Side-chain changes in a minibinder against a glutamyl-tRNA amidotransferase

The target was a glutamyl-tRNA amidotransferase, or possibly one domain of it, from an unclassified Chloroflexota bacterium.

Target sequence: MSLQDRVQTDIAAAMRAGDGLRRDVLRMVSSAAYNVEKRQGRPLTDDEYLAVLSREVKTRRESVEAFRAGGREDLVAKEETEIAIIGEYLPAALSEDEIAALVREGIAATGASSARDMGKVMGWLAPRTRGRADGKRLSELVVQALASADLAAHDVGTH

Its site was largely helical. Phe67, Ala66, Gly70, Leu75 and the loop residue Arg72 formed a mostly nonpolar patch. Beyond Ser63 lay a charged region containing Arg60, Glu62, Lys78, Glu79 and Glu82, with Met28 nearby.

The starting design was a minibinder of 72 residues: MSRYFEIFSELLEEAYDSLSDDEREYGEKARDAVRDNGSLAFTRALARRFAEYVDPDIARELLEEFEERIRR

Co-folded model of the target and the binder:
Amino acid sequence: MSLQDRVQTDIAAAMRAGDGLRRDVLRMVSSAAYNVEKRQGRPLTDDEYLAVLSREVKTRRESVEAFRAGGREDLVAKEETEIAIIGEYLPAALSEDEIAALVREGIAATGASSARDMGKVMGWLAPRTRGRADGKRLSELVVQALASADLAAHDVGTH
Amino acid sequence: MSRYFEIFSELLEEAYDSLSDDEREYGEKARDAVRDNGSLAFTRALARRFAEYVDPDIARELLEEFEERIRR
Repeated sequence: MSLQDRVQTDIAAAMRAGDGLRRDVLRMVSSAAYNVEKRQGRPLTDDEYLAVLSREVKTRRESVEAFRAGGREDLVAKEETEIAIIGEYLPAALSEDEIAALVREGIAATGASSARDMGKVMGWLAPRTRGRADGKRLSELVVQALASADLAAHDVGTH
Repeated sequence: MSRYFEIFSELLEEAYDSLSDDEREYGEKARDAVRDNGSLAFTRALARRFAEYVDPDIARELLEEFEERIRR
């Protein structure tokens, strides 16, 4: 069963159970996925559907930060509840050690040696980390790793 | 008065006749919250919440127009 089929099935189940909040959250995800599908002109793969789910979580995490900064803990609680519902459809989060290993692997696989190669590394990482890692944290680790690689390359050339 | 409050207020007024009484009340409360906190991040988050409260097709159009005006 695809992620799309599972979400559609669970919308119907939430309707039958009278779980209006869950129904509405999953309908918002389904609507976002439909908009992507319409733009590309073909059905979404599970990986593409996972990207939709991840973006919906990211948007809500940004809202949490904004609402907390604005002193609106009532809105924070609502966003966090929705994040939890969407999170049920995401794979397990990668540990820091797993992320570090993937970053090293991505740098090796793409041949990246400096910040200029950031896009190559992130493009390699995206399908392997989607829904399992914080994108901001991931990019920070890549920047740090590329800065170290660039320094090592220059040192070899001059020493 | 923040530029983002002005944009939110304009879009609420433009959609007003299409909204139910409950949707209008929600939008006015959101506008007031944006007035009290005018940051881009707060306004963007409330615009999304309001748009999701109304009809999904209206929501998509409101959010697209909001982001377009932010960029101007």

The binder met the site with its third helix. Its Phe42, Ala45 and Leu46 gathered around the target's Phe67, while its Arg48, Arg49 and Glu52 faced the charged region. All structures and binding effects described here were computed, and none was measured. Each mutant was made from the running best, initially the starting design, and compared with it.

The mutant F42M was disfavored by the calculation. The binder's Phe42 had rested against the target's Phe67, Gly70 and Arg72, and methionine kept only the contact with Phe67. A flexible chain probably covered this patch less well than a broad, flat ring. A new contact between the binder's Pro56 and the target's Arg27 did not make up the difference.

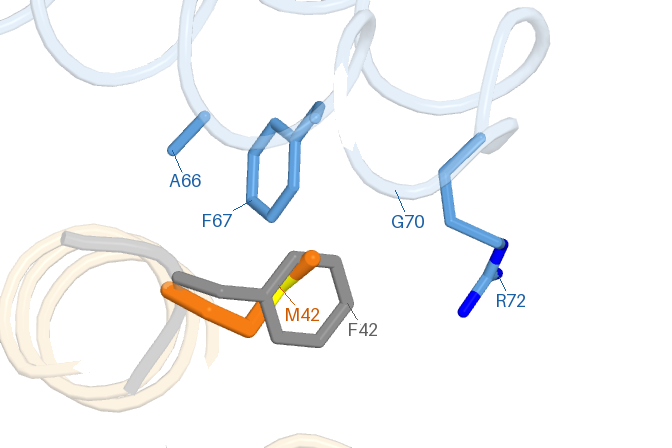
F42M near the target's Phe67, Gly70 and Arg72, with the old side chain in gray, the new one in orange and target residues in blue. Throughout, dashed lines are the polar contacts of just the one model drawn; a bond that most other predictions lack is treated as absent in the text.

With R49E, predicted binding was reduced. The binder's Arg49 had lain against the target's Phe67 and formed salt bridges with Glu79 and Glu82, at the price of sitting near Lys78. Glutamate paired with Lys78, but it left Phe67 and faced both acids with a like charge, apparently a poor exchange. The binder's Arg48 also moved from the target's Ser63 and Glu79 to Glu62.

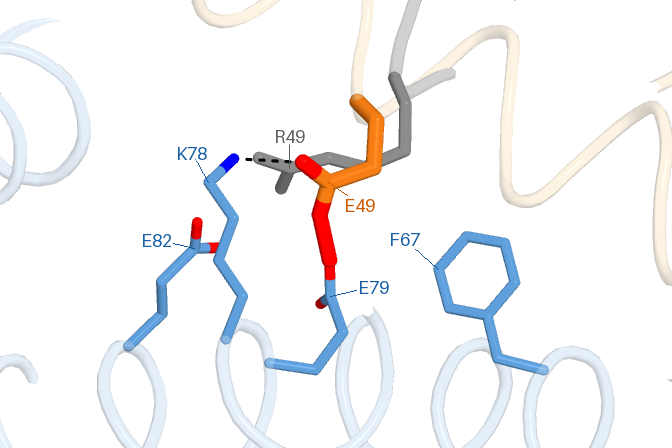
R49E beside the target's Phe67, Lys78, Glu79 and Glu82.

F42Y+L46K was much less likely to bind, by the model. Both original side chains had touched the target's Phe67, and the mutant could not be placed reliably on the target. A hydroxyl and a positive charge may both be costly to bury in a nonpolar patch, but their effects could not be separated.

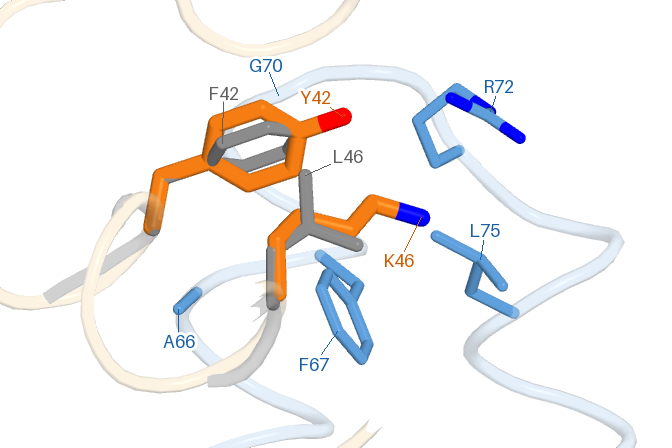
F42Y+L46K laid onto the earlier design's pose, near the target's Phe67, Arg72 and Leu75.

Predicted binding was reduced by A41V. The binder's Ala41 had only grazed the target's Ala66. Valine made fuller contact there, but the neighboring Phe42 lost touch with the target's Gly70. The branched side chain may have nudged the ring out of place, so that filling one gap opened another.

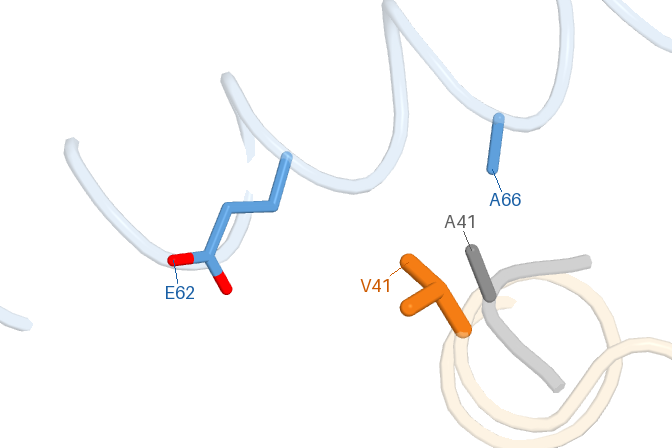
A41V next to the target's Glu62 and Ala66.

The calculation disfavored E52L. The binder's Glu52 had touched the target's Met28 and formed a salt bridge with Arg60, while lying near the like-charged Glu82. Leucine kept the Met28 contact and removed the repulsion, but gave up the salt bridge. This suggested that nonpolar contact alone was not enough among so many charges.

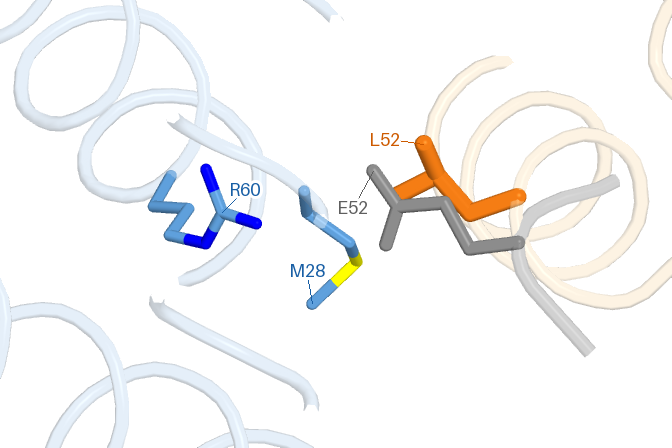
E52L with the target's Met28 and Arg60.

By the model, Y4F+L46A was less likely to bind. Position 4, in the binder's first helix, had no lasting contact with the target before or after. At position 46, shortening leucine to alanine left only a faint contact with the target's Phe67. That lost packing was the likelier cause, although neither change was tested alone.

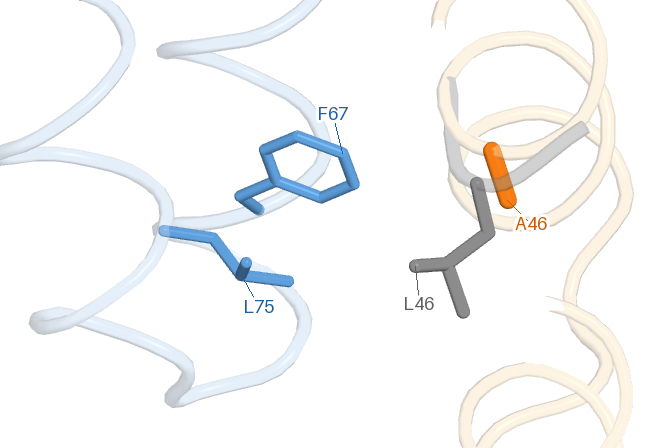
L46A near the target's Phe67 and Leu75.

R48H sharply reduced predicted binding. The binder's Arg48 had lain along the target's Arg60 despite their like charges, hydrogen-bonded to Ser63 and formed a salt bridge with Glu79. With histidine, no dependable binding arrangement emerged. Being shorter and mostly neutral, it probably could not replace arginine's reach or charge.

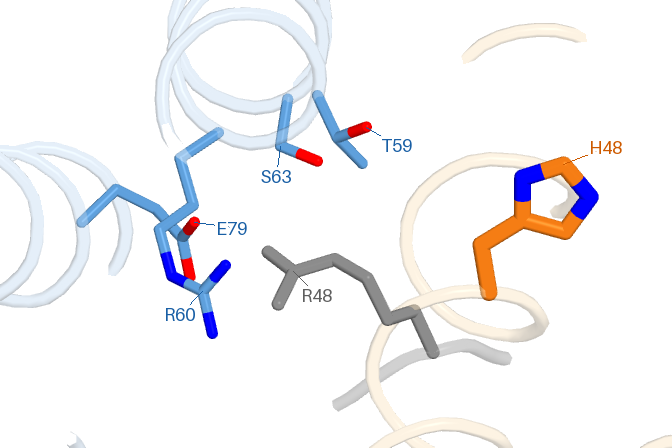
R48H among the target's Thr59, Arg60, Ser63 and Glu79.

The mutant N37S was disfavored by the calculation. Asn37, in a binder loop, had brushed the target's Ala69 and Gly70, and serine made no persistent contact. So small a loss did not clearly explain the result, though asparagine may also have helped shape the loop leading into the third helix.

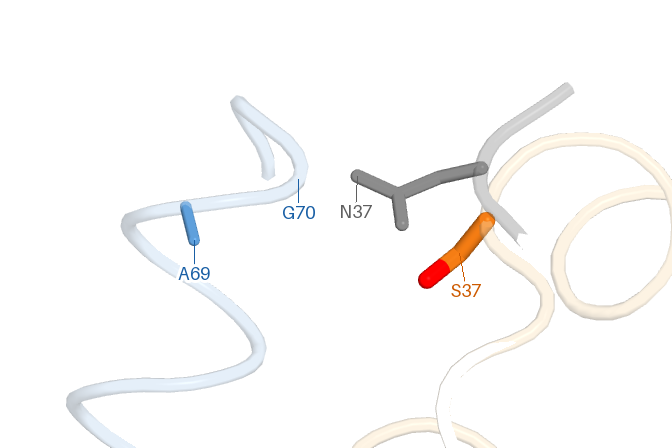
N37S near the target's Ala69 and Gly70.

For F42T+A45H, predicted binding was greatly reduced, and the model found no convincing placement. Threonine removed the ring that had spanned the target's Phe67, Gly70 and Arg72. Histidine added bulk where the binder's small Ala45 had fitted against the target's Ser63 and Phe67. A cavity, crowding or both could have been responsible.

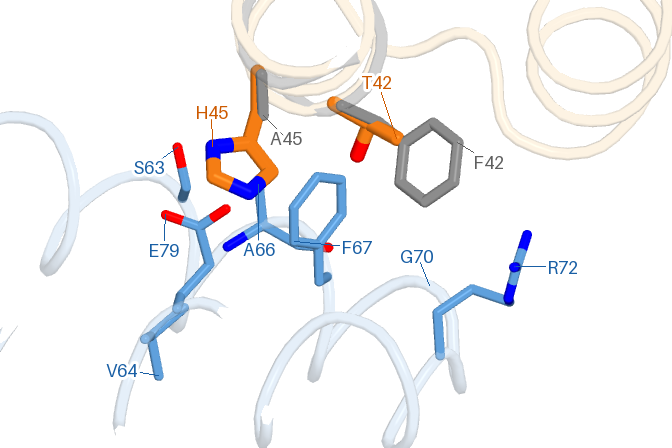
F42T+A45H laid onto the earlier design's pose, around the target's Ser63, Phe67, Gly70 and Arg72.

The calculation strongly disfavored F42Y+R49Y. The complex became too uncertain for new contacts to be read. Tyrosine at binder position 49 could not supply arginine's salt bridges to the target's Glu79 and Glu82, and tyrosine at 42 added a hydroxyl near Phe67. Both mutants containing F42Y had fared badly, but each carried another interface change, so its own effect remained unknown.

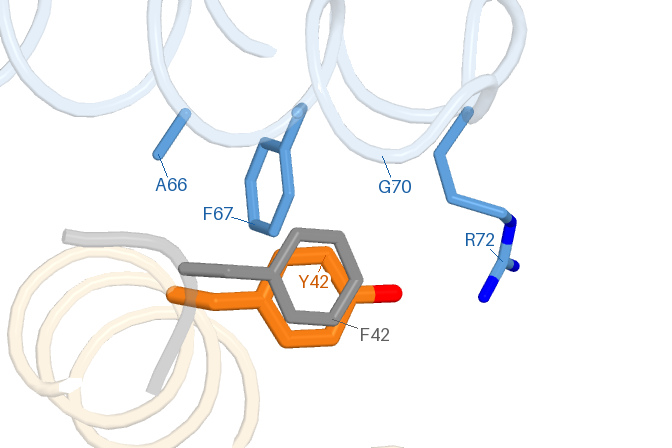
F42Y beside the target's Ala66, Phe67, Gly70 and Arg72.

With L46M, predicted binding was improved. Like leucine, the binder's new methionine rested against the target's Phe67. The only new interaction was an unpromising approach of the binder's Glu52 to the target's Glu56, so the contacts did not explain the gain. A longer, unbranched nonpolar chain may simply have fitted the ring more closely. This mutant became the running best, and Met46 was carried forward.

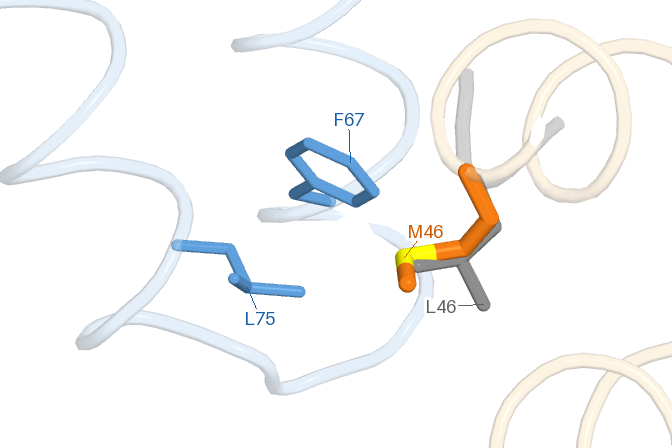
L46M with the target's Phe67 and Leu75.

M46D was far less likely to bind, by the model. The binder's Met46 had covered part of the target's Phe67, whereas aspartate left the binder without a reliable position. A short, charged side chain would lose that packing and be costly to strip of water. Together with the earlier mutants, this pointed to a need for a sizable nonpolar residue here.

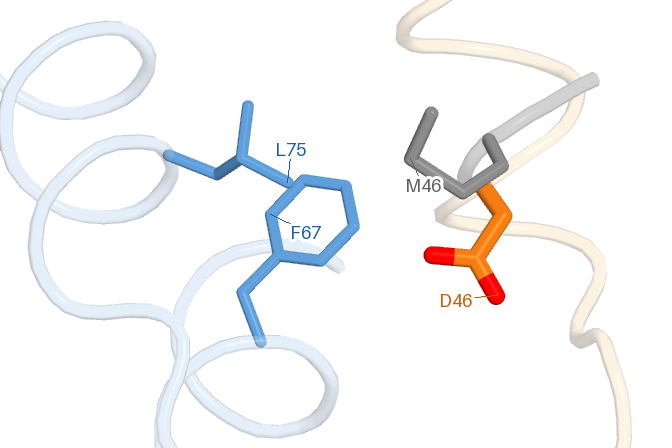
M46D laid onto the earlier design's pose, near the target's Phe67 and Leu75.

E64Q left predicted binding essentially unchanged. Neither glutamate nor glutamine at this position in the binder's fourth helix held a contact with the target, so removing the charge probably had little to act on. The change was not kept.

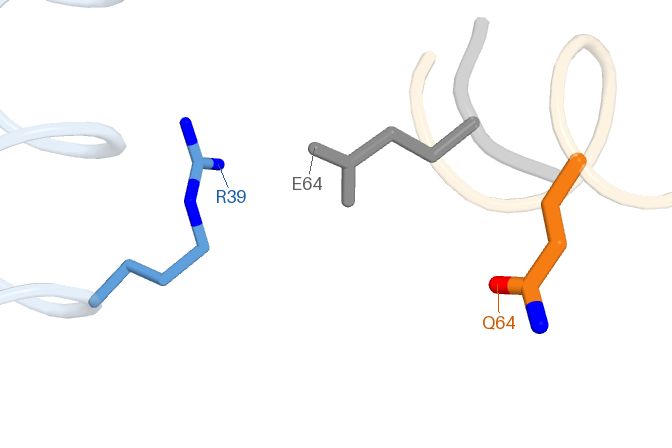
E64Q with the target's Arg39.

R48E+P56I was strongly disfavored by the calculation. In the running best, the binder's Arg48 had touched the target's Thr59, hydrogen-bonded to Ser63 and paired with Glu79. Glutamate only skimmed Thr59 and Ser63. At binder position 56, proline's light contact with the target's Ser31 gave way to isoleucine lying against Asn35. The binder shifted, and its Arg49 gained a hydrogen bond to the target's Ser63 but lost the salt bridge to Glu82. The charge reversal was a plausible cause, given R48H, although replacing proline may have contributed.

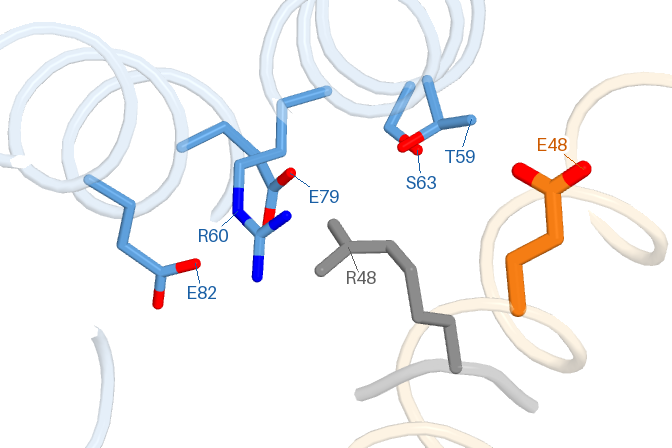
R48E among the target's Thr59, Arg60, Ser63, Glu79 and Glu82.

Predicted binding fell steeply with F42K+A45E, and no trustworthy complex was obtained. The binder's Phe42 and Ala45 had both offered nonpolar surface to the target's Phe67. Charged replacements would suit that ring poorly, and glutamate might also crowd Ser63 or be repelled by Glu79. Neither change could be singled out.

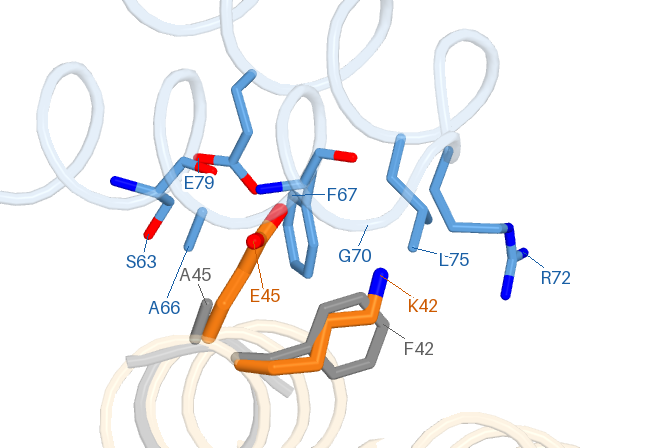
F42K+A45E laid onto the earlier design's pose, near the target's Ser63, Phe67, Arg72 and Glu79.

The model made F42L much less likely to bind. Where the binder's phenylalanine had spread across the target's Phe67, Gly70 and Arg72, leucine yielded no well-defined interface. As with methionine, nonpolar character alone was insufficient, which suggested that the ring's size and flatness mattered. Leucine may have fared worse because it is shorter and less able to adapt.

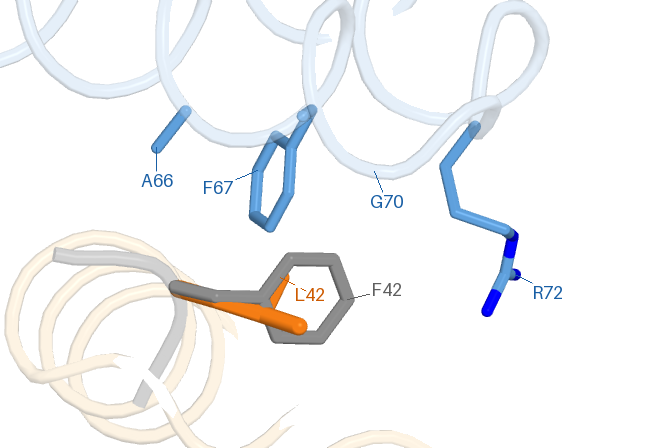
F42L laid onto the earlier design's pose, beside the target's Phe67, Gly70 and Arg72.

E52R+A59G was favored by the calculation. The binder's Glu52 had paired with the target's Arg60 but lain near the acidic Glu56 and Glu82. Arginine kept the Met28 contact, lay along Arg60 despite the like charge, and formed salt bridges with Glu79 and Glu82. The binder's Arg48 meanwhile left the target's Arg60, Ser63 and Glu79 to pair with Glu62, and the binder's own Arg60 came near the target's Lys38.

Binder position 59 had no sustained target contact as alanine or glycine. Better charge matching at 52 was therefore the likelier explanation, though it was not isolated. It would also fit E52L, since leucine could pair with neither charge. Both changes were carried forward in the new running best.

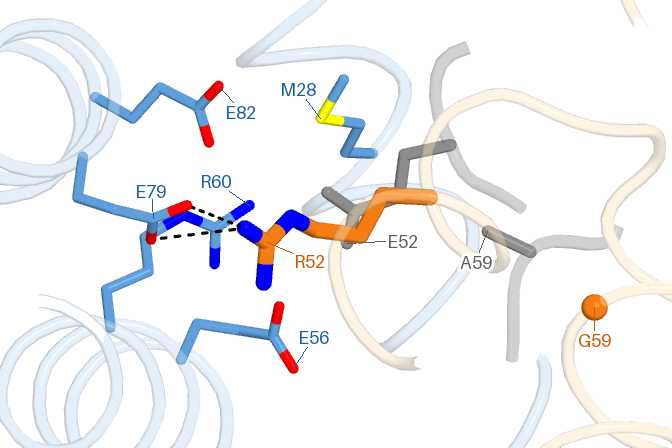
E52R+A59G with the target's Met28, Glu56, Arg60, Glu79 and Glu82.

Predicted binding stayed about the same with S18D. This position in the binder's first helix did not engage the target as serine or aspartate, and the added charge was presumably too distant to matter. The running best was retained.

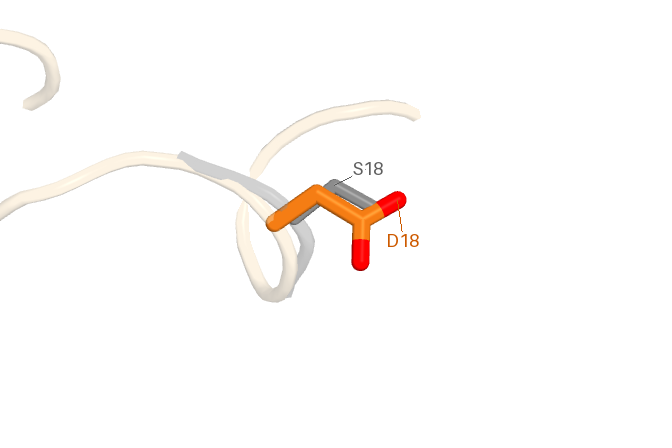
S18D, with no target residue close enough to be drawn.

E10D+S18D was about as likely to bind as the running best, by the model. Both positions lay in the binder's first helix and stayed clear of the target. Shortening the acid at position 10 added no evident effect to S18D, and neither change was kept.

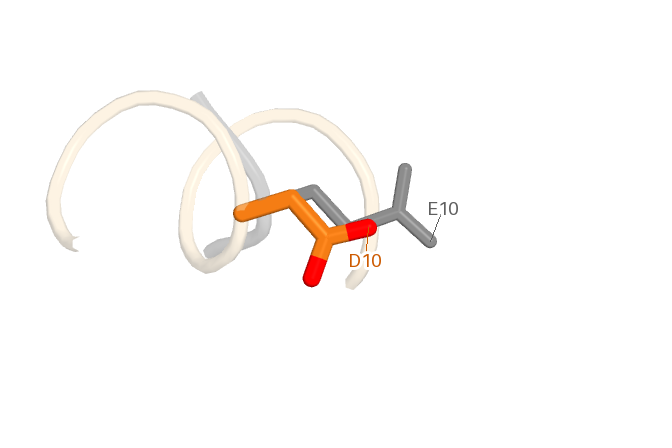
E10D, with no target residue near enough to be shown.

The best design overall carried L46M+E52R+A59G, and its predicted binding was greatly improved over the start, with a confidently modelled interface.

Final sequence: MSRYFEIFSELLEEAYDSLSDDEREYGEKARDAVRDNGSLAFTRAMARRFARYVDPDIGRELLEEFEERIRR

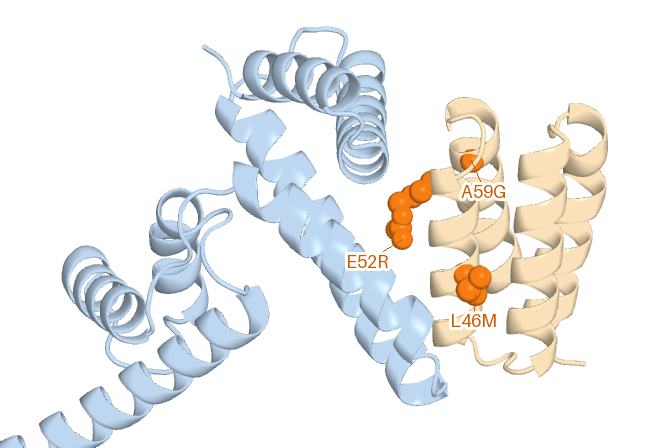
The whole final complex, with the target in pale blue, the binder in pale orange and the side chains that differ from the start as orange spheres.

Against this target, the predictions favored a close nonpolar fit around Phe67, supplied by the binder's third helix. Position 42 did best as phenylalanine, reaching the target's Phe67, Gly70 and Arg72, and position 46 did best as methionine. Alanine remained at 45, although its alternatives were tried only alongside other changes. Extra bulk at 41 and serine in place of Asn37 were disfavored.

In the charged region, the predictions favored long, positive side chains. The binder's Arg48 paired with the target's Glu62, while its Arg49 and Arg52 both reached Glu79 and Glu82. Arg49 also lay against the target's Phe67, and Arg52 against Met28. Matching these acids appeared to matter more than complementing the target's Lys78 or Arg60.

The calculations argued against replacing the ring at binder position 42, putting charged or very small residues at 46, removing the positive charge at 48 or 49, and leaving a purely nonpolar side chain at 52. The modest changes tried at 10, 18 and 64, outside the interface, offered no predicted gain.